The starting design is a 121-residue nanobody (VHH), aimed at the nickel-type superoxide dismutase maturation protease of a Candidatus Saccharibacteria bacterium. The target sequence may be a single domain of that protein.

Target: MKKMLYIRRVVGKSMWPILDPEQVVLVMRKRRYREEDVVVILHDGKEKIKRIREEHRGRFDMRGDNPARSTDSRHFGLIEKSDIIGKVIWPRV

Starting design: QVQLVESGGGLVQAGDSLRLSCAASGLDSDNYKLGWFRQAPGREREFVASINIFNGFTYGTDSVKGRFAISRDNAKNTMYLQMNSLKPEDTAVYYCAALDLLHRDYTFHYWGQGTQVTVSS

Modelled complex:
């Protein structure tokens, strides 16, 4: 059974100052994800939180809001939809 | 237009406490984060602490944890930085700043004029 709603705690500073370390977020699995959505992805066996900068043919360019502290698509390339765990729906970001 | 005005700076001795105030006006929603930054002579401006207006969540840099506390009086639109156990290395100009969480400006965009804090040994 797939869960649709998750509670997650922010780790690291890749989304600072929009999201703070240790801040709690609610994450919801969506059928579609859009540009500017903040999402949790699974990459290299780890959950990471990033913002969708751009979608191109069903793949997503991921960026942290804090470029200096983010390892994202500038480093590991585009992310498939199947690797998106869900969208941060609270707090609004 | 967001406007921020700091007050409460001054000269104190090591070990003293001081409370800074930031009067915020022009906040058009609760979707702001207010914060304190500081800049010592010859150093880059550094983050100190922040508070999310909507949910009250606070976050502070490691160097001030346990000594500084950020808070807010919603009725007065005023943010405070309570600084305890002050050290000479806390000497800096302290700036109030604001971030609009919904306008996709991923940095603190609004800044006050700064207030000087000097801690003598």
């Amino acid at each position: 059974m797939k869960k649709m709603l998750y509670i997650r705690r922010v780790v690291g500073k890749s989304m600072w100052p929009i999201l703070d370390p240790e801040q709690v977020v609610l994450v919801m699995r969506k059928r579609r994800y859009r540009e500017e959505d903040v999402v949790v992805i699974l990459h290299d066996g780890k959950e990471k939180i990033k913002r969708i900068r751009e979608e191109h043919r069903g793949r997503f360019d991921m960026r942290g809001d804090n470029p200096a502290r983010s390892t994202d698509s500038r480093h590991f390339g585009l992310i498939e939809k199947s690797d998106i765990i869900g969208k941060v729906i609270w707090p609004r970001v | 237009q967001v406007q921020l005005v700091e007050s409460g700076g001054g000269l104190v001795q090591a070990g003293d406490s001081l409370r800074l105030s930031c009067a915020a006006s022009g906040l058009d929603s609760d979707n702001y984060k207010l914060g304190w930054f500081r800049q010592a002579p010859g150093r880059e401006r550094e983050f100190v602490a922040s508070i999310n207006i909507f949910n009250g969540f606070t976050y502070g840099t490691d160097s001030v944890k346990g000594r500084f506390a950020i808070s807010r009086d919603n009725a007065k639109n005023t943010m405070y930085l309570q600084m305890n156990s002050l050290k000479p290395e806390d000497t800096a100009v302290y700036y109030c700043a604001a971030l609009d969480l919904l306008h996709r400006d991923y940095t603190f965009h609004y800044w006050g004029q700064g207030t000087q804090v000097t801690v003598s040994s």

Numbering runs sequentially along each chain, rather than by an antibody scheme. The binder sits across the target's stretch from Trp16 to Gln23, using all three CDR loops and framework residue Phe47. CDR3 also reaches the target's Glu36, Arg51, Asp65 and Arg92.

All structures and binding effects here are computed, not measured. Each round makes swaps in the working design, the best so far, and is compared with it.

## Round 1: F54L and L99F

Problem: The binder's Phe54 grazes the target's Trp90, and its Leu99 rests against Pro17 and Ile18. True or false: F54L with L99F would boost predicted affinity.

Solution: False; predicted affinity goes down. Phe99 keeps both neighbors, while Leu54 has no stable contact. Either a poorer fit for the new ring or the lost touch on Trp90 could be responsible.

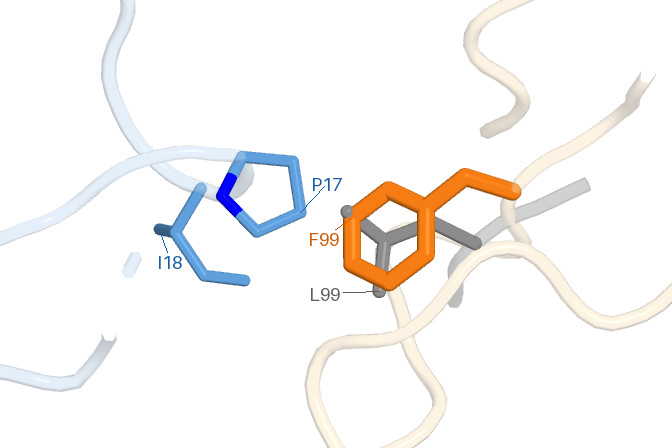
L99F beside Pro17 and Ile18, with the old side chain gray, the new one orange and target residues blue. Throughout, dashed lines are the polar contacts of just the one model drawn; the text goes by what most predictions agree on, which may be fewer bonds.

## Round 2: F108L

Problem: Phe108 in CDR3 lies against the target's Pro17. Is F108L worth synthesizing for tighter binding?

Solution: No, it is predicted to bind worse. Leu108 makes no lasting contact. Aromatic rings stack well on proline, and leucine probably cannot replace that flat face.

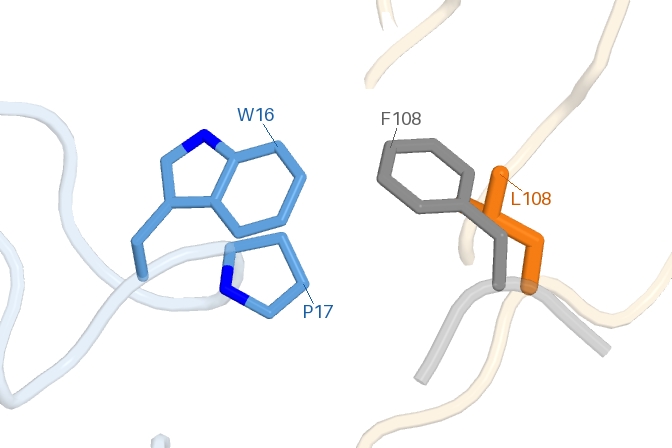
F108L with the target's Trp16 and Pro17.

## Round 3: Y106R

Problem: Tyr106 in CDR3 contacts the target's Ile18, Arg51 and Asp65, and hydrogen-bonds to Glu36 and Arg51. Briefly: Y106R and binding?

Solution: It improves predicted binding, and joins the working design. Arg106 keeps the packing and forms salt bridges with Glu36 and Asp65. These likely outweigh having the positive Arg51 nearby.

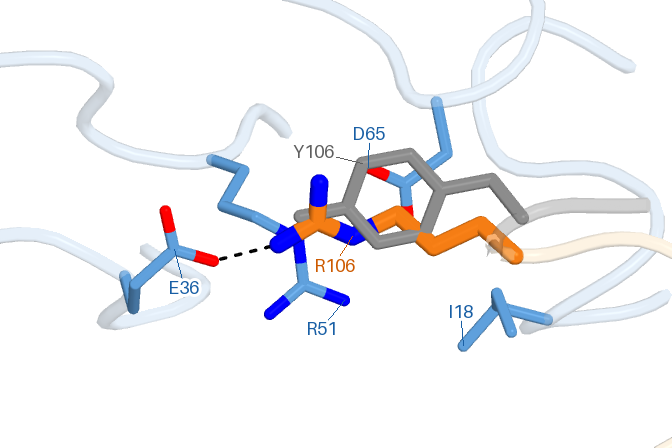
Y106R among the target's Ile18, Glu36, Arg51 and Asp65.

## Round 4: S50L and R106I

Problem: Ser50 in CDR2 brushes the target's Asp20, while Arg106 bridges Glu36 and Asp65. What happens to affinity with S50L and R106I?

Solution: Predicted affinity falls sharply, and the binder can no longer be placed reliably. Isoleucine cannot form salt bridges and leucine is a poor partner for aspartate, so both may contribute.

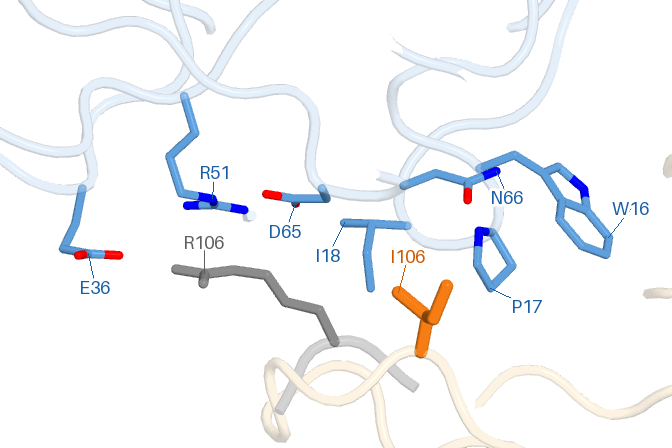
R106I with the target's Trp16, Pro17, Ile18, Glu36, Arg51, Asp65 and Asn66.

## Round 5: Y32W and H109S

Problem: Neither Tyr32 in CDR1 nor His109 in CDR3 holds a contact with the target. True or false: Y32W with H109S would boost predicted affinity.

Solution: False; predicted affinity stays about level, and the swaps are dropped. The new residues don't engage the target either, which probably explains it.

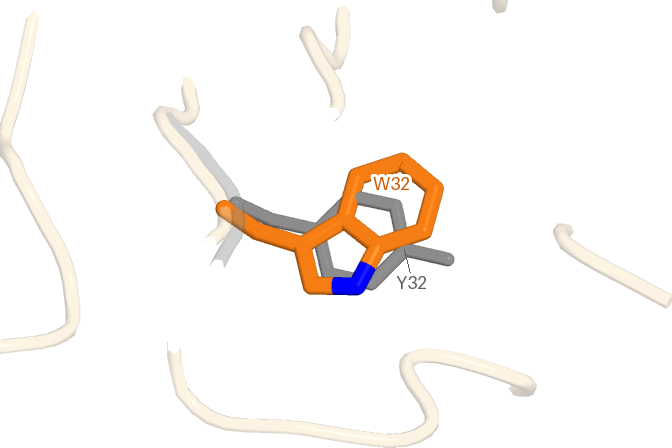
Y32W, with no target residue near enough to draw.

## Round 6: S50T and L102P

Problem: The binder's Ser50 skims the target's Asp20, and Leu102 in CDR3 leans on Arg92. Is S50T with L102P worth synthesizing?

Solution: No, it is expected to bind far worse. Thr50 still skims Asp20, but Pro102 hardly reaches Arg92, and the binder's Leu101 loses Ile18. Proline may be reshaping the loop, though it isn't tested alone.

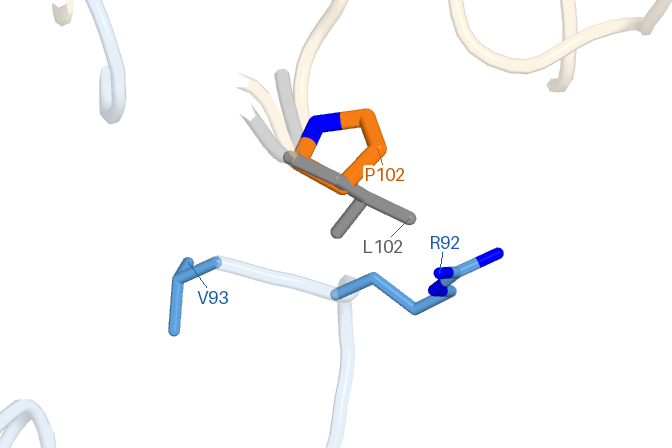
L102P beside the target's Arg92 and Val93.

## Round 7: K33P and F54Y

Problem: Lys33 in CDR1 forms a salt bridge with the target's Asp20 and a hydrogen bond to Pro17's backbone. The binder's Phe54 now sits against Trp90. Briefly: K33P plus F54Y and binding?

Solution: They badly impair predicted binding, leaving no trustworthy complex. Proline can make neither of lysine's bonds, so it is the likelier cause, but Tyr54 may share the blame.

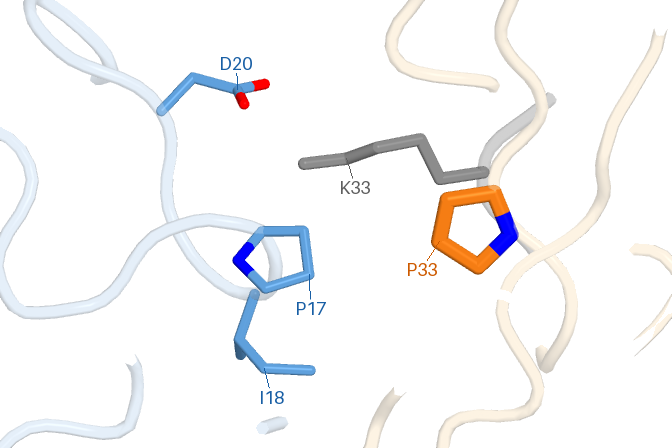
K33P laid onto the earlier design's pose, near the target's Pro17, Ile18 and Asp20.

## Round 8: Y59E and F108Y

Problem: Tyr59 in CDR2 covers the target's Trp16, Asp20 and Pro21, and the binder's Phe108 meets Pro17. What happens to affinity with Y59E and F108Y?

Solution: Predicted affinity falls steeply, and the binder's placement becomes uncertain. Glutamate gives up tyrosine's fit and could repel Asp20. The effect of Tyr108's added hydroxyl cannot be separated out.

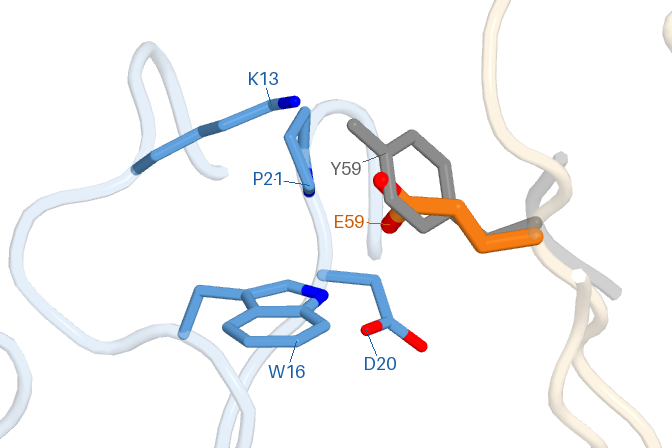
Y59E with the target's Lys13, Trp16, Asp20 and Pro21.

## Round 9: S50K and Y59R

Problem: The binder's Ser50 and Tyr59 both touch the target's Asp20, the serine only lightly. True or false: S50K with Y59R would boost predicted affinity.

Solution: False; predicted affinity drops a long way, with no dependable binding arrangement. The binder's Lys33 already pairs with Asp20, so two more long, positive side chains may only crowd the site.

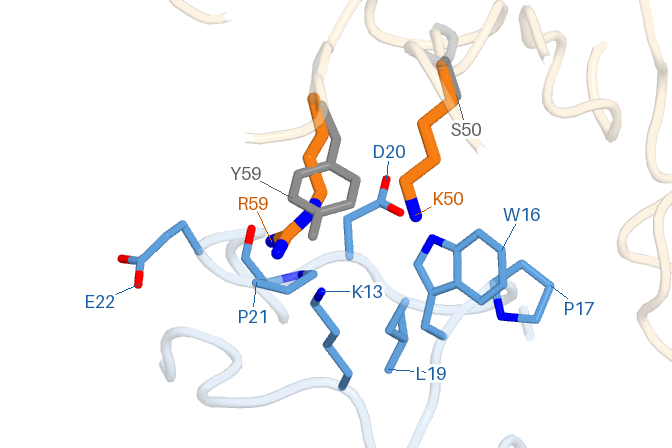
Y59R and S50K laid onto the earlier design's pose, with the target's Lys13, Trp16, Pro17 and Leu19 through Glu22.

## Round 10: Y59S and L102N

Problem: The binder's Tyr59 spans the target's Trp16, Asp20 and Pro21, and its Leu102 lies along Arg92. Is Y59S with L102N worth synthesizing?

Solution: No, it is predicted to bind much worse. Ser59 keeps only Asp20, and Asn102 trades packing for a hydrogen bond to Arg92. That bond apparently cannot repay the lost nonpolar contact.

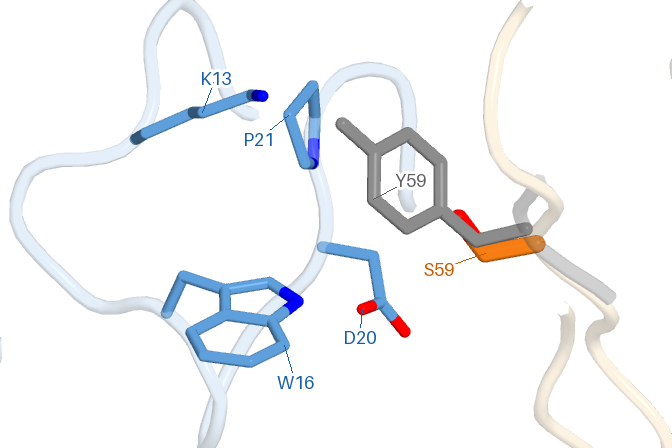
Y59S with the target's Lys13, Trp16, Asp20 and Pro21.

## Round 11: N52I and F54V

Problem: In CDR2, Asn52 just reaches the target's Gln23, and Phe54 rests on Trp90. Briefly: N52I plus F54V and binding?

Solution: They improve predicted binding, and both enter the working design. Ile52 settles against Gln23, while Val54 retains Trp90. The fuller contact with Gln23 is a plausible reason, but neither swap can claim the gain alone.

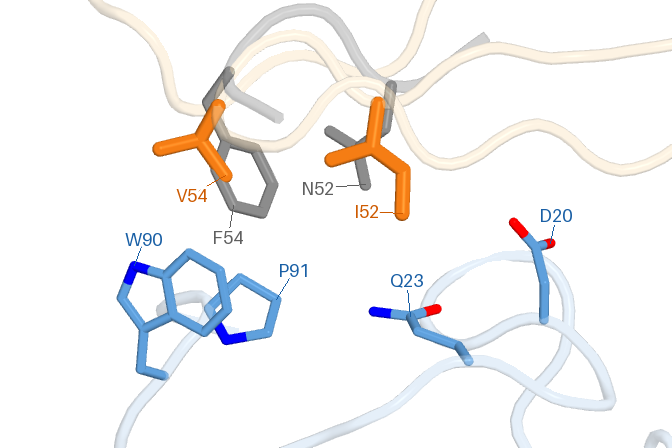
F54V and N52I near the target's Asp20, Gln23, Trp90 and Pro91.

## Round 12: L101V and F108N

Problem: In CDR3, Leu101 contacts the target's Ile18, and Phe108 contacts Pro17. What happens to affinity with L101V and F108N?

Solution: Predicted affinity plunges, and no convincing complex emerges. Valine is shorter and asparagine is polar, so together they probably uncover this hydrophobic patch. Round 2 already showed a cost to replacing Phe108.

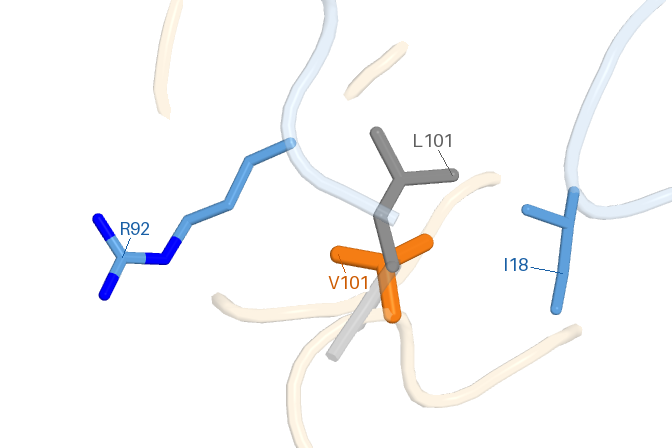
L101V with the target's Ile18 and Arg92.

## Round 13: I53V

Problem: Ile53 in CDR2 has no consistent contact with the target. True or false: I53V would boost predicted affinity.

Solution: False; predicted affinity is essentially level, so Ile53 stays. Valine also sits clear of the target, where one carbon fewer presumably matters little.

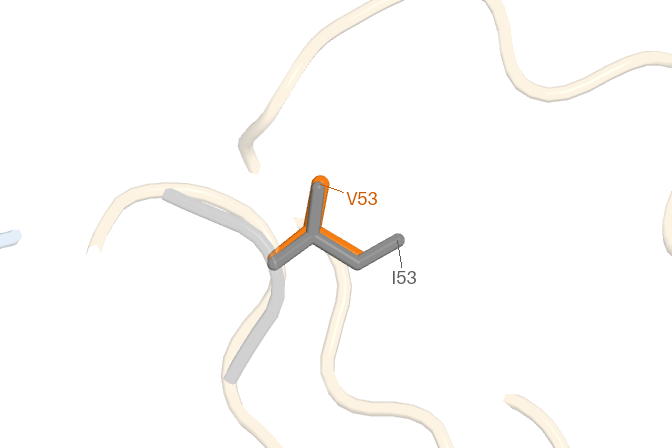
I53V, with no target residue close enough to show.

## Round 14: N31D and D105S

Problem: Asn31 in CDR1 grazes the target's Arg92, and Asp105 in CDR3 has no regular partner on the target. Is N31D with D105S worth synthesizing?

Solution: Yes, likely worth it: predicted binding improves, and both swaps are kept. Asp31 lies against Arg92 and forms a salt bridge, while Ser105 stays out of contact. The charge pair is the natural explanation, though Ser105 could help indirectly.

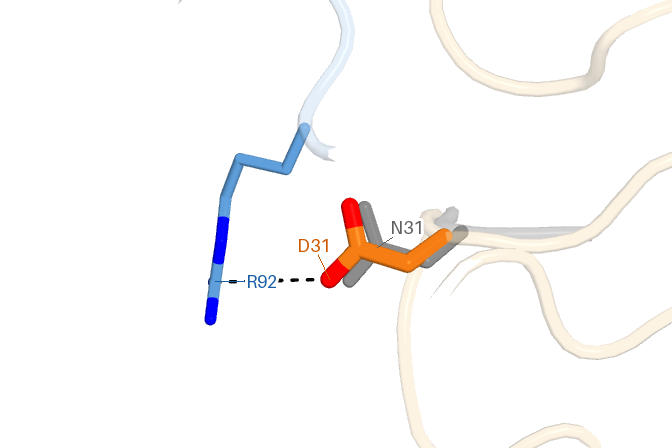
N31D beside the target's Arg92.

## Round 15: L99E and R106V

Problem: The binder's Leu99 covers the target's Pro17 and Ile18. Its Arg106 contacts Ile18, Arg51 and Asp65, and now bridges only Glu36. Briefly: L99E plus R106V and binding?

Solution: They severely impair predicted binding, and the docking is unreliable. Glutamate puts charge against a greasy surface, and valine lacks arginine's reach and polar tip. Either could be costly.

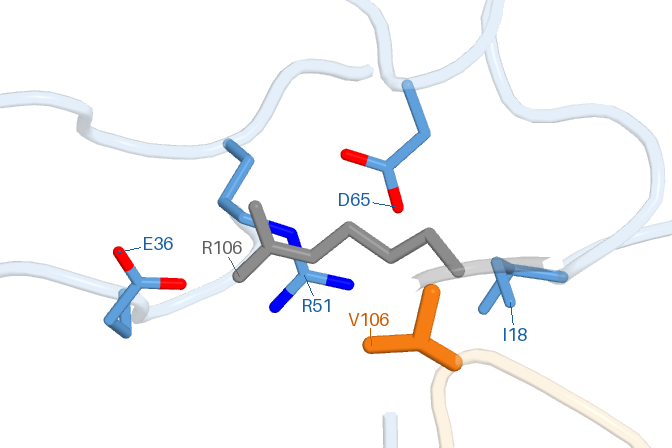
R106V among the target's Ile18, Glu36, Arg51 and Asp65.

## Round 16: N55E and L101P

Problem: Asn55 in CDR2 rests against the target's Trp90, and Leu101 in CDR3 against Ile18. What happens to affinity with N55E and L101P?

Solution: Predicted affinity falls. Glu55 only brushes Gln23, Trp90 and Pro91, and Pro101 only brushes Ile18, Arg92 and Val93. The binder's Asp31 also loses its packing against Arg92. Several glancing contacts seem a poor exchange for snug ones.

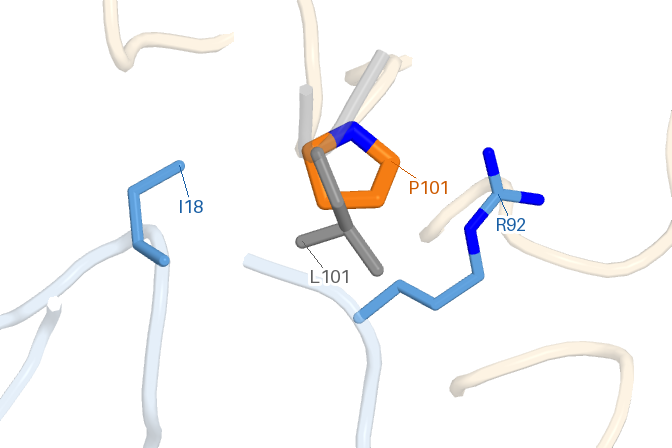
L101P with the target's Ile18 and Arg92.

## Round 17: V54W and Y59W

Problem: The binder's Val54 contacts the target's Trp90 and Pro91, and its Tyr59 contacts Trp16, Asp20 and Pro21. True or false: V54W with Y59W would boost predicted affinity.

Solution: False; predicted affinity goes far down. Both tryptophans keep those neighbors, Trp59 adds Lys13, and the binder's Phe37 gains Trp16. But its Asp31, Ile52 and Asn55 lose their packing against Arg92, Gln23 and Trp90, respectively. The bulky rings may shift the whole binder.

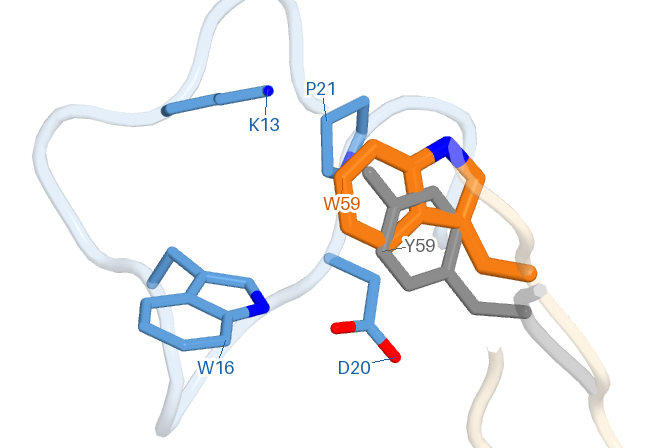
Y59W with the target's Lys13, Trp16, Asp20 and Pro21.

## The final design

The best design overall comes from round 14 and carries N31D, N52I, F54V, D105S and Y106R. It is predicted to bind far better than the start, with a confidently modelled interface.

Final design: QVQLVESGGGLVQAGDSLRLSCAASGLDSDDYKLGWFRQAPGREREFVASIIIVNGFTYGTDSVKGRFAISRDNAKNTMYLQMNSLKPEDTAVYYCAALDLLHRSRTFHYWGQGTQVTVSS

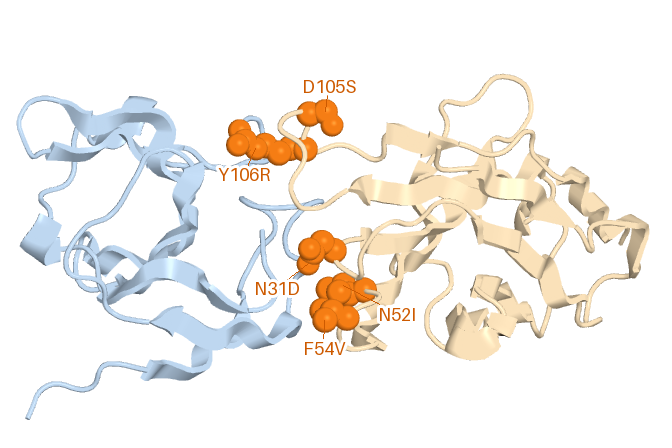
The whole final complex, target pale blue and binder pale orange, with side chains that differ from the start as orange spheres.

## What this target wants

The predictions favor hydrophobic cover for the target's Pro17 and Ile18, supplied by the binder's Leu99, Leu101 and Phe108. Beside them, aromatic Phe47, Phe57 and Tyr59 cover Trp16 and Asp20 through Gln23. Tyrosine looks preferred at 59, since every variant replacing it fares far worse, although each carries a second swap.

Around that core, they favor matched charges: the binder's Arg106 for Glu36 and the nearby Asp65, Lys33 for Asp20, and Asp31 for Arg92. Elsewhere, aliphatic side chains do well, with Ile52 on the target's Gln23, Val54 on Trp90 and Pro91, and Leu102 on Arg92 and Val93. The binder's Asn55 adds to the contact with Trp90.

They argue against prolines at contact positions, short nonpolar residues at 106, polar replacements over Pro17 and Ile18, and extra bulk at 50, 54 or 59. Most of those warnings come from paired swaps, so the clearest single-position lessons are arginine at 106 and phenylalanine at 108.